Interviewer: What is the target?

Designer: A Microbacteriaceae protein containing a pyridoxamine 5'-phosphate oxidase N-terminal domain. The site combines a helical stretch with neighbouring strands and loops.

Interviewer: The target sequence is MSTSPLSALAAESYVLLTTFRQSGEAVSTPVWIAESPDGQVLVTTGTSSGKVKRIRNNPRIELVACDARGGIRGDSAPVQARAEIVSDADTRVVTDAALKAKYGIQFTAIRLANKFGSKKSGSVALRLSAVTVDEGARQPAGS

The starting design, a 74-residue minibinder, is SSEEERRRAAERIAAEILALRFDAFGMFETLEEFREIVRRARESIDEEVEDPEERRELREAFEALERILEELLQ

This is the structural model for those sequences.
Amino acid sequence: MSTSPLSALAAESYVLLTTFRQSGEAVSTPVWIAESPDGQVLVTTGTSSGKVKRIRNNPRIELVACDARGGIRGDSAPVQARAEIVSDADTRVVTDAALKAKYGIQFTAIRLANKFGSKKSGSVALRLSAVTVDEGARQPAGS
Amino acid sequence: SSEEERRRAAERIAAEILALRFDAFGMFETLEEFREIVRRARESIDEEVEDPEERRELREAFEALERILEELLQ
């Protein structure tokens, strides 16, 4: 049984998450990613982040494995996906647990630093899902 | 062990935090603001973190990150 493209990406140390402005301009940032025990693929980000603003307007995203500085391996193909902004407490607990399990003390360091940020706001989870052909009016041509 | 291994671990944590500095948790907009956030986080470790080993690892990581940010801001 093969691993799905999103699950394969969730095993990488970093992925480059691309979100899109209303103009269509791409904005790419490296993010941490984890898969929960029940198979959800999750990213955490600040509630007021540019990523959240862009995803609210356009939930289409692209993901590709990267190094810590966002460098892409030349043989990597971007994965098309959708991001859902999820703020319920159960999903936040699941997301934090998955990230803590994967990144350990590094997760603790970022949570501590976040307490002193100028945009001290909560965090939300992004739940990622694959794009399928049965998602309707997404691409009118050739679908 | 030991001292060399701890230094490498601290530098790895610092590099990962630096790599996520943009918009990961909405913390800051400039490297100078980030340096201040890191300093305050380091100063709060004893109050915020109970585990002595985590305190030591976090202190070393934040100190390494402060050195990296100092170099970048020059």

What kind of evidence do we have?

Designer: All the structures and binding outcomes here come from computation, and none from measurement.

Interviewer: If we introduce I13M+G26D+F62P, should we expect the binder to improve?

Designer: No, expect a decline. Binder I13 in helix 1 rests on target Q106, loop residue G26 grazes target G46, and F62 in helix 3 covers target A109, L112 and A113. The variant has no reliable placement. Proline may disrupt helix 3, though it isn't tested alone.

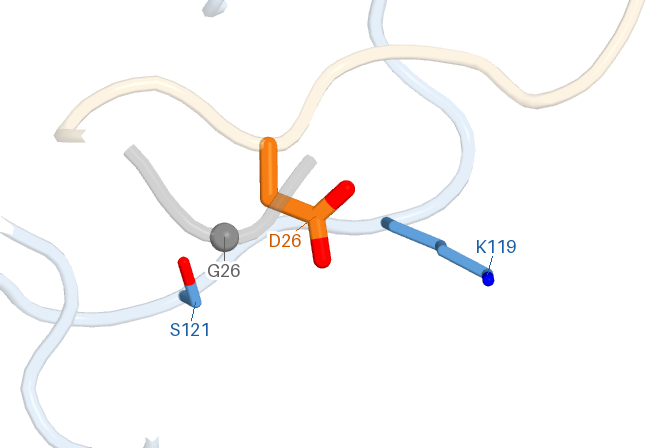
G26D near target K119 and S121, with the old side chain gray, the new one orange and target residues blue. Throughout, dashed lines are the polar contacts of just the one model drawn; the text counts only contacts that most of the models share.

Interviewer: Could I37F+L58Q boost binding?

Designer: No, it likely reduces it. Binder I37 in helix 2 meets target A113, F116 and G117, while L58 in helix 3 meets target I105, T108 and A109. The variant's position is uncertain; added bulk or polarity could disturb these largely nonpolar contacts.

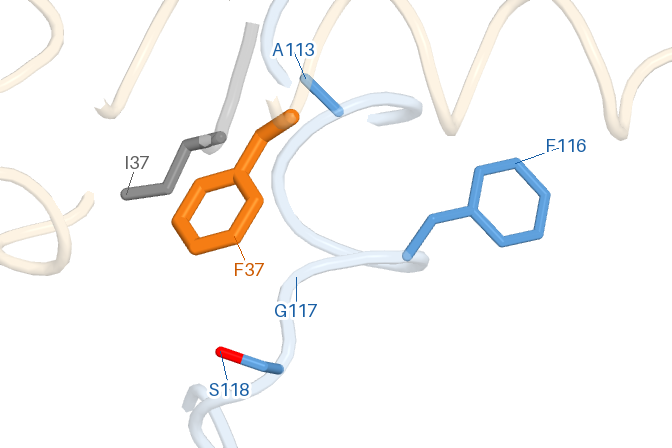
I37F beside target A113, F116 and G117.

Interviewer: Is binding preserved, improved or reduced following D23W+F25W+I45F?

Designer: Reduced, in the prediction, with no dependable pose. In helix 1, binder D23 forms a salt bridge with target K51, and F25 touches target T44 and I110. Binder I45 in helix 2 brushes target L112. Tryptophan cannot make that salt bridge, and three larger side chains may crowd the interface.

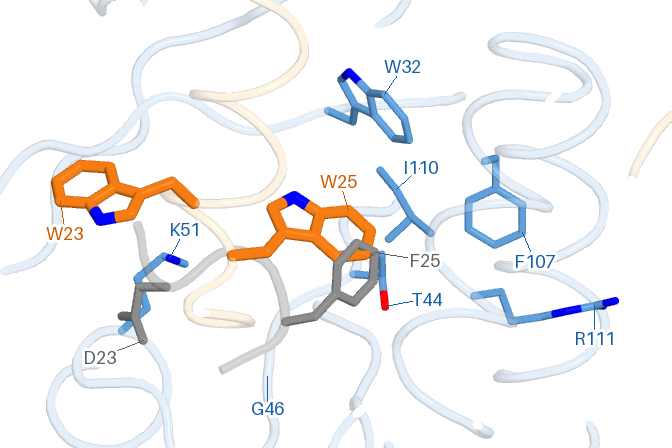
F25W and D23W among target W32, T44, K51 and I110.

Interviewer: Does E54S+L58R bind less or more tightly than the best design so far?

Designer: Less tightly, by prediction, and its placement is unclear. In helix 3, binder E54 pairs with target K100. Serine removes that charge, while arginine puts one where leucine lay against target I105 and A109. Either could hurt.

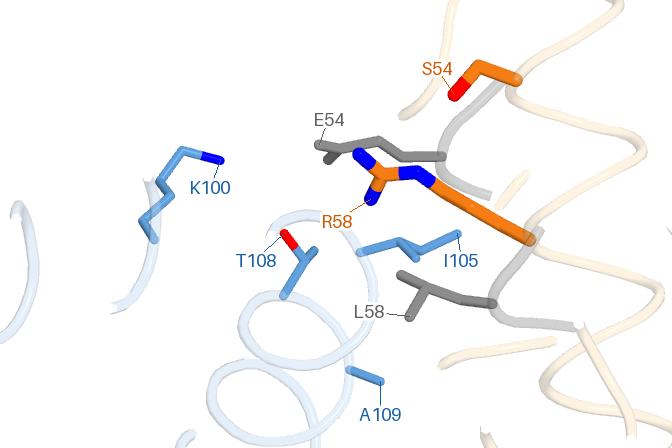
L58R and E54S near target K100, I105, T108 and A109.

Interviewer: Should we expect A24F to help?

Designer: Yes, improvement is expected. Binder A24 in helix 1 makes a backbone hydrogen bond to target T45. Phenylalanine instead lies against target I110, plausibly burying more nonpolar surface, and binder M27 gains a backbone hydrogen bond to target S118. This becomes the best design so far.

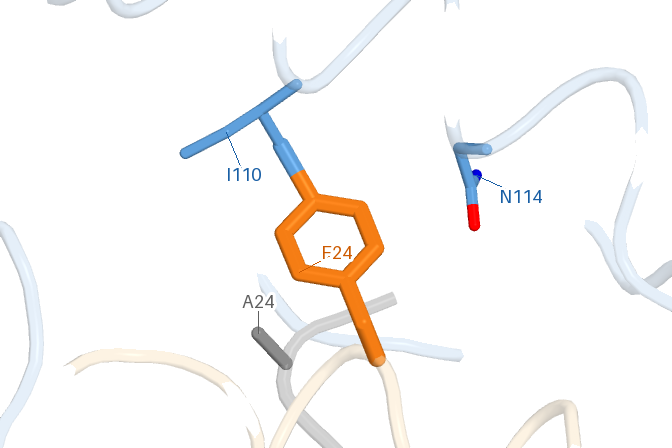
A24F beside target I110 and N114, with the old binder overlaid on the new pose.

Interviewer: Could F24M+F28K+F62N strengthen binding?

Designer: No, it likely weakens it greatly, and no trustworthy pose emerges. The binder gives up rings touching target I110 from position 24, and A109 and L112 from position 62. Its loop residue F28 only skims target S118. Lost nonpolar packing is a plausible cause.

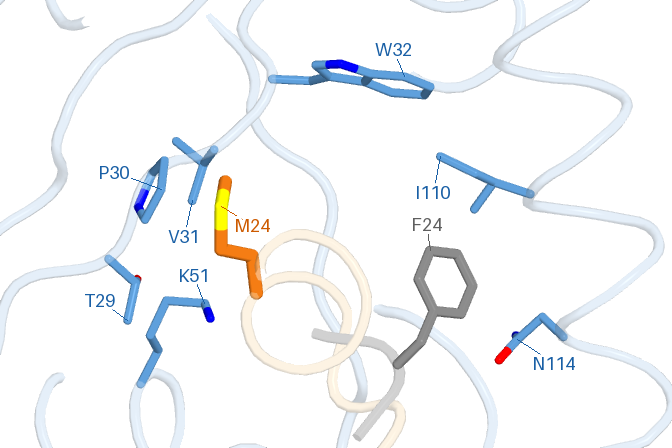
F24M near target P30, W32 and I110, with the variant overlaid on the earlier pose.

Interviewer: Does R40W preserve, improve or reduce binding?

Designer: It reduces predicted binding. Binder R40 in helix 2 lies against target F116. Tryptophan might seem a natural partner, but the variant cannot be placed reliably. Perhaps arginine's flexible chain fits where a rigid ring cannot.

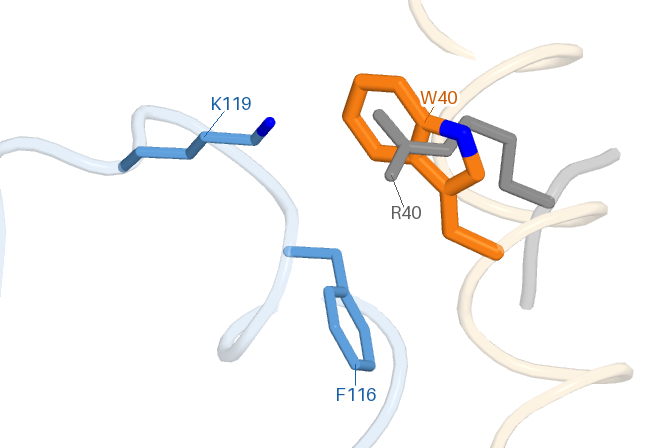
R40W beside target F116 and K119.

Interviewer: Does M27Y bind less or more tightly?

Designer: About equally, the prediction says. Binder loop residue M27 touches target N114 and hydrogen-bonds through its backbone to target S118. Tyrosine instead contacts target S48, S118, K120 and S121, hydrogen-bonding to S48 and the K120 backbone. The exchange apparently evens out, and methionine stays.

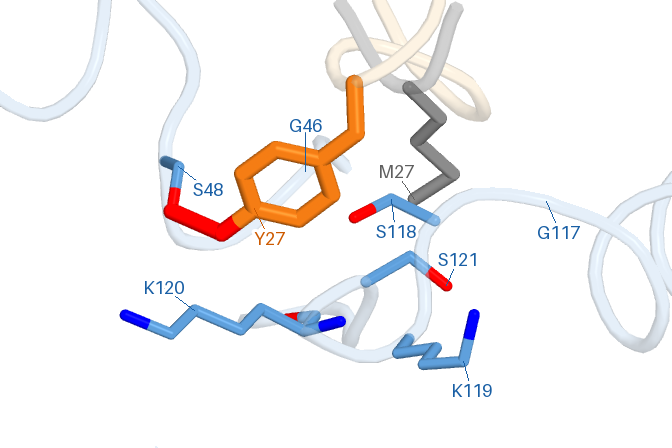
M27Y among target S48, S118, K120 and S121.

Interviewer: If we introduce S44L, should the binder improve?

Designer: No, expect a decline. Binder S44 in helix 2 also sits against target F116. With leucine the pose is uncertain, which suggests there is little room here.

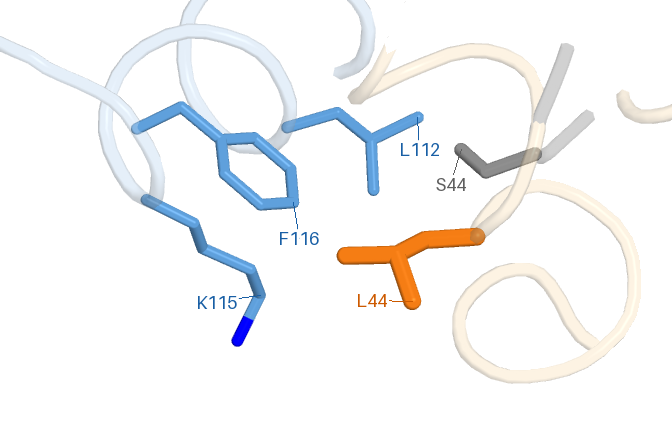
S44L near target L112, K115 and F116.

Interviewer: Could F24S+E48Y+L58W boost binding?

Designer: No, it likely reduces it sharply, leaving no credible placement. Binder position 24 loses the ring that met target I110, and position 48 in helix 2 loses the charge that paired with target K115. Tryptophan at 58 may also crowd the target helix. Their effects can't be separated.

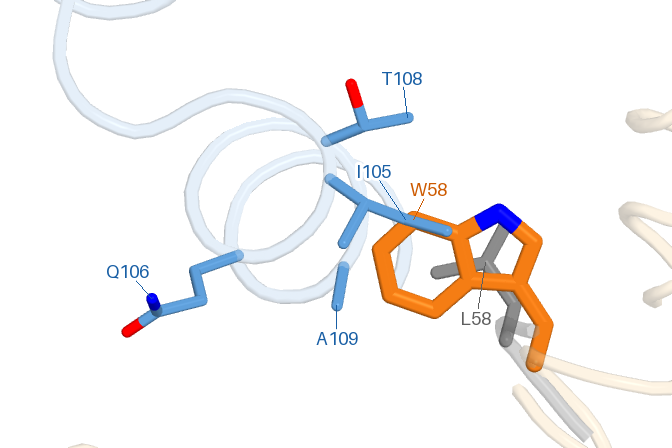
L58W beside target I105, T108 and A109.

Interviewer: Is binding preserved, improved or reduced in the next step, E16W+F28S?

Designer: Preserved, as modelled. Binder E16 in helix 1 hydrogen-bonds to target Y14 and Q106; tryptophan instead packs against target Y14, W32 and I110. Binder position 28 loses its faint contact, and M27 a backbone bond, both with target S118. Gains may offset losses, and neither mutation is kept.

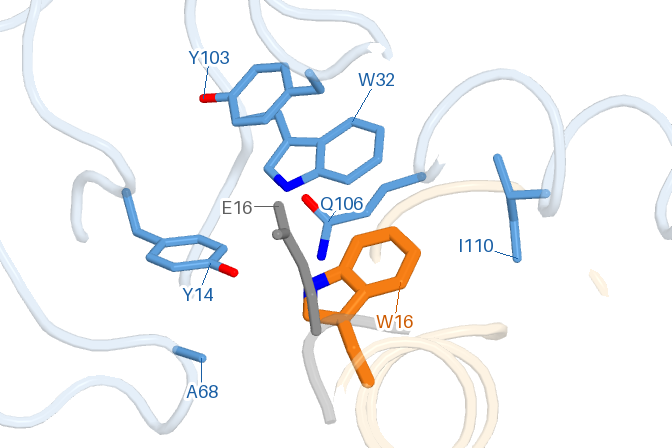
E16W among target Y14, W32, Q106 and I110.

Interviewer: Would D23E+F62Y bind less or more tightly than the best design so far?

Designer: More tightly, by prediction, so both are carried forward. The longer binder E23 retains the salt bridge with target K51 and reaches target V31. Binder Y62 still covers target A109 and L112, and adds hydrogen bonds to the backbone of A109 and A113. Each extends an existing interaction, so either could contribute.

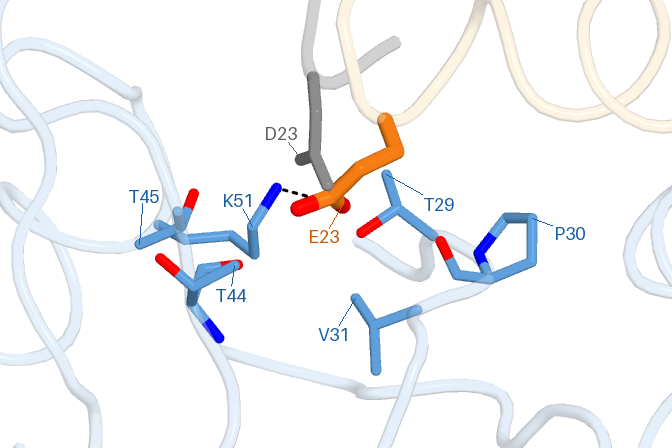
D23E near target V31 and K51.

Interviewer: Should we expect improvement from E16I+Y62W?

Designer: No, expect a large decline. Binder I16 touches target Q106 but cannot keep glutamate's hydrogen bonds to it and Y14. Binder W62 touches target A109 and A113, losing L112 and the backbone bonds. Binder A41 and L58 each lose a contact too. Since E16W was tolerated alongside F28S, I suspect position 62, without proof.

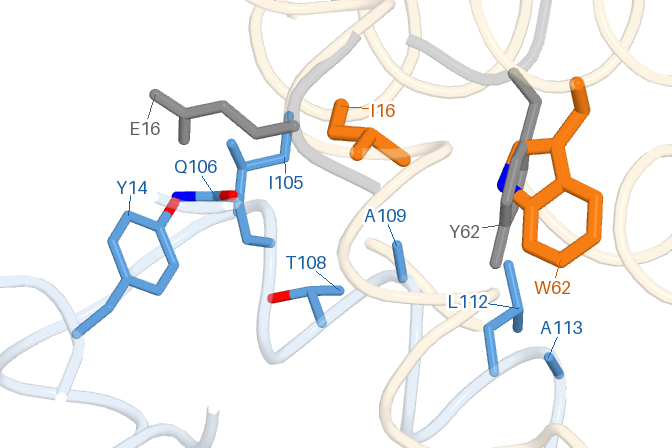
Y62W and E16I near target Y14, Q106, A109 and A113.

Interviewer: Could I17V+L20R+V49I strengthen binding?

Designer: Yes, it likely does, and all three are kept. In helix 1, binder V17 adds target A109 to its I110 contact. Binder R20 retains leucine's packing on target Y14 and W32, reaches I110, and hydrogen-bonds to the backbone of P30 and A68. Binder loop residue I49 merely grazes target T108 and L112. Arginine's long stem and polar tip may suit this mixed surface, though it isn't tested alone.

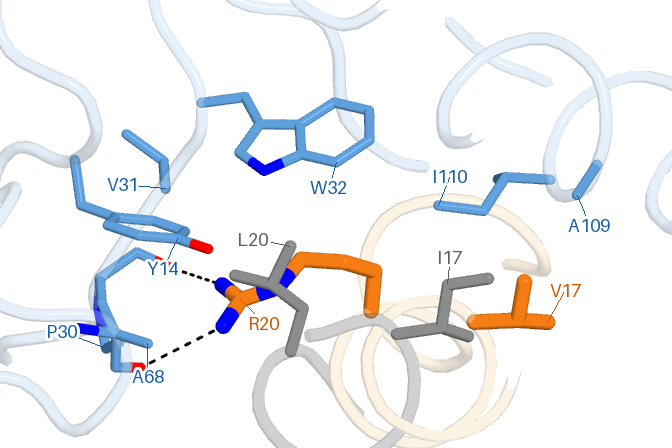
L20R and I17V among target Y14, P30, W32, A68 and I110.

Interviewer: Does S2L+E16K preserve, improve or reduce binding?

Designer: It improves predicted binding and becomes the best design so far. Binder position 2 in helix 1 has no stable target contact before or after, and K16 gives up glutamate's contacts with target Y14, W32 and Q106. The pose shifts: binder I13 and V17 lose contacts, while L18 meets target Q106, A109 and I110. The mutated residues' own contacts don't explain the gain; the rearrangement might.

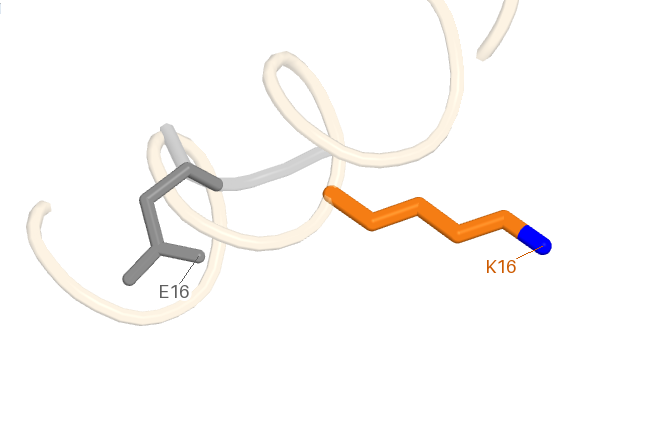
E16K with the old binder overlaid on the new pose and no target residue close enough to draw.

Interviewer: Does G26P+S44A bind less or more tightly?

Designer: Far less tightly, the prediction says. Binder position 26 makes no lasting target contact either way, and A44 touches target F116 as serine did. But the pose moves, and binder L18 loses its contacts. Proline may restrict the loop, though that is only an inference.

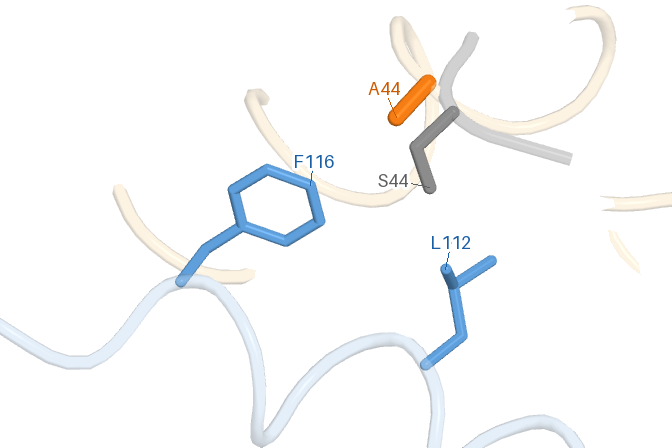
S44A beside target L112 and F116.

Interviewer: If we introduce R21L+I49S, should we expect a gain?

Designer: No, expect a steep decline. Binder R21 in helix 1 now hydrogen-bonds to target S13 and Q106 and lies against Y14, W32, Y103 and I110. Leucine keeps none of this, and binder S49 loses isoleucine's light contacts. The pose shifts and binder L18 disengages. Losing arginine's network seems the likelier cause.

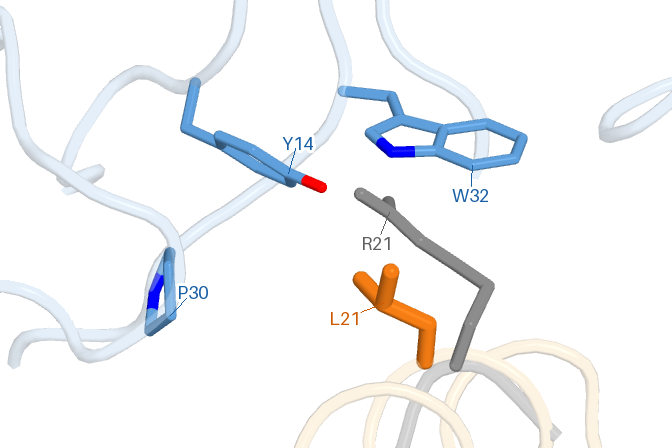
R21L near target Y14, P30 and W32, with the old binder overlaid on the new pose.

Interviewer: Could F24Y+I37L+A41V boost binding?

Designer: No, it likely reduces it greatly. Binder F24 now nestles among target Y14, L16, P30 and C66. In the variant's shifted pose, tyrosine instead meets target T44, T45, I110 and N114, hydrogen-bonding to the T44 backbone. In helix 2, binder L37 swaps target A113 for F116, V41 adds target L112, and binder L18 loses target A109 and I110. The hydroxyl may suit the nonpolar patch poorly, or helix 2's changes may displace the binder.

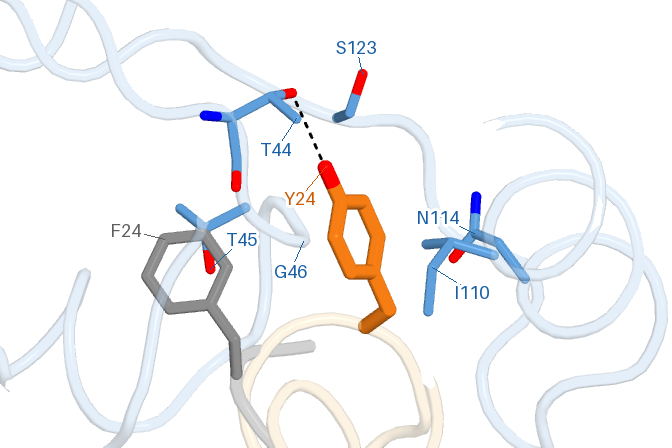
F24Y near target T44, T45, I110 and N114, with the old binder overlaid on the new pose.

Interviewer: Is binding preserved, improved or reduced following I13T+M27P+F28E?

Designer: Reduced, as modelled. Binder T13 gains contact with target I105 and Q106, and E28 brushes target K120, but P27 loses methionine's packing on target I110, A113 and N114. The pose moves and binder L18 again loses its contacts. Proline may reshape the loop, though the mutations aren't separated.

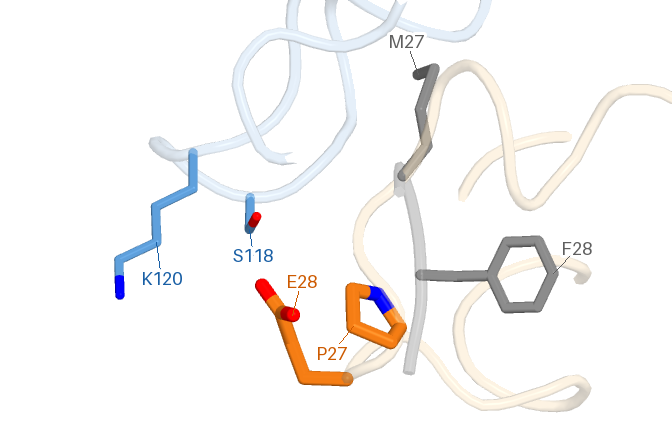
M27P and F28E near target S118 and K120, with the old binder overlaid on the new pose.

Interviewer: Which design is best overall?

Designer: The one carrying S2L+E16K+I17V+L20R+D23E+A24F+V49I+F62Y. It is predicted to bind far better than the start, with a confidently modelled interface. Its sequence is SLEEERRRAAERIAAKVLARRFEFFGMFETLEEFREIVRRARESIDEEIEDPEERRELREAYEALERILEELLQ

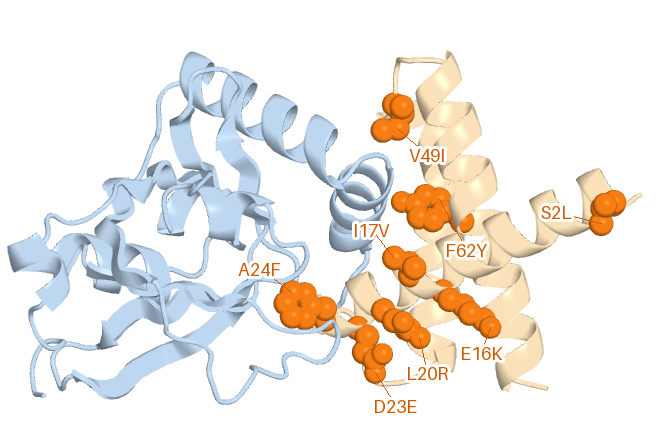
The final complex, with the target pale blue, the binder pale orange and side chains that differ from the start as orange spheres.

Interviewer: What does this target want from a binder?

Designer: The predictions favor nonpolar coverage of the target's helical stretch around A109, I110, L112 and A113, supplied by binder L18, F22, M27, I37, A41 and L58. Binder Y62 adds a ring and a backbone-directed hydrogen bond there. Around target Y14, P30 and W32, they favor phenylalanines at binder positions 24 and 25, plus arginine at 21 for both packing and hydrogen bonds. Glutamates at binder positions 48 and 54 pair with target K115 and K100.

Beside target F116, they favor binder R40 over tryptophan and the small S44 over leucine, both shown by single mutations. The other warnings come from combinations and are less certain: avoid proline at binder positions 26, 27 and 62, polar or bulky replacements for L58, and replacing R21, F24 or Y62.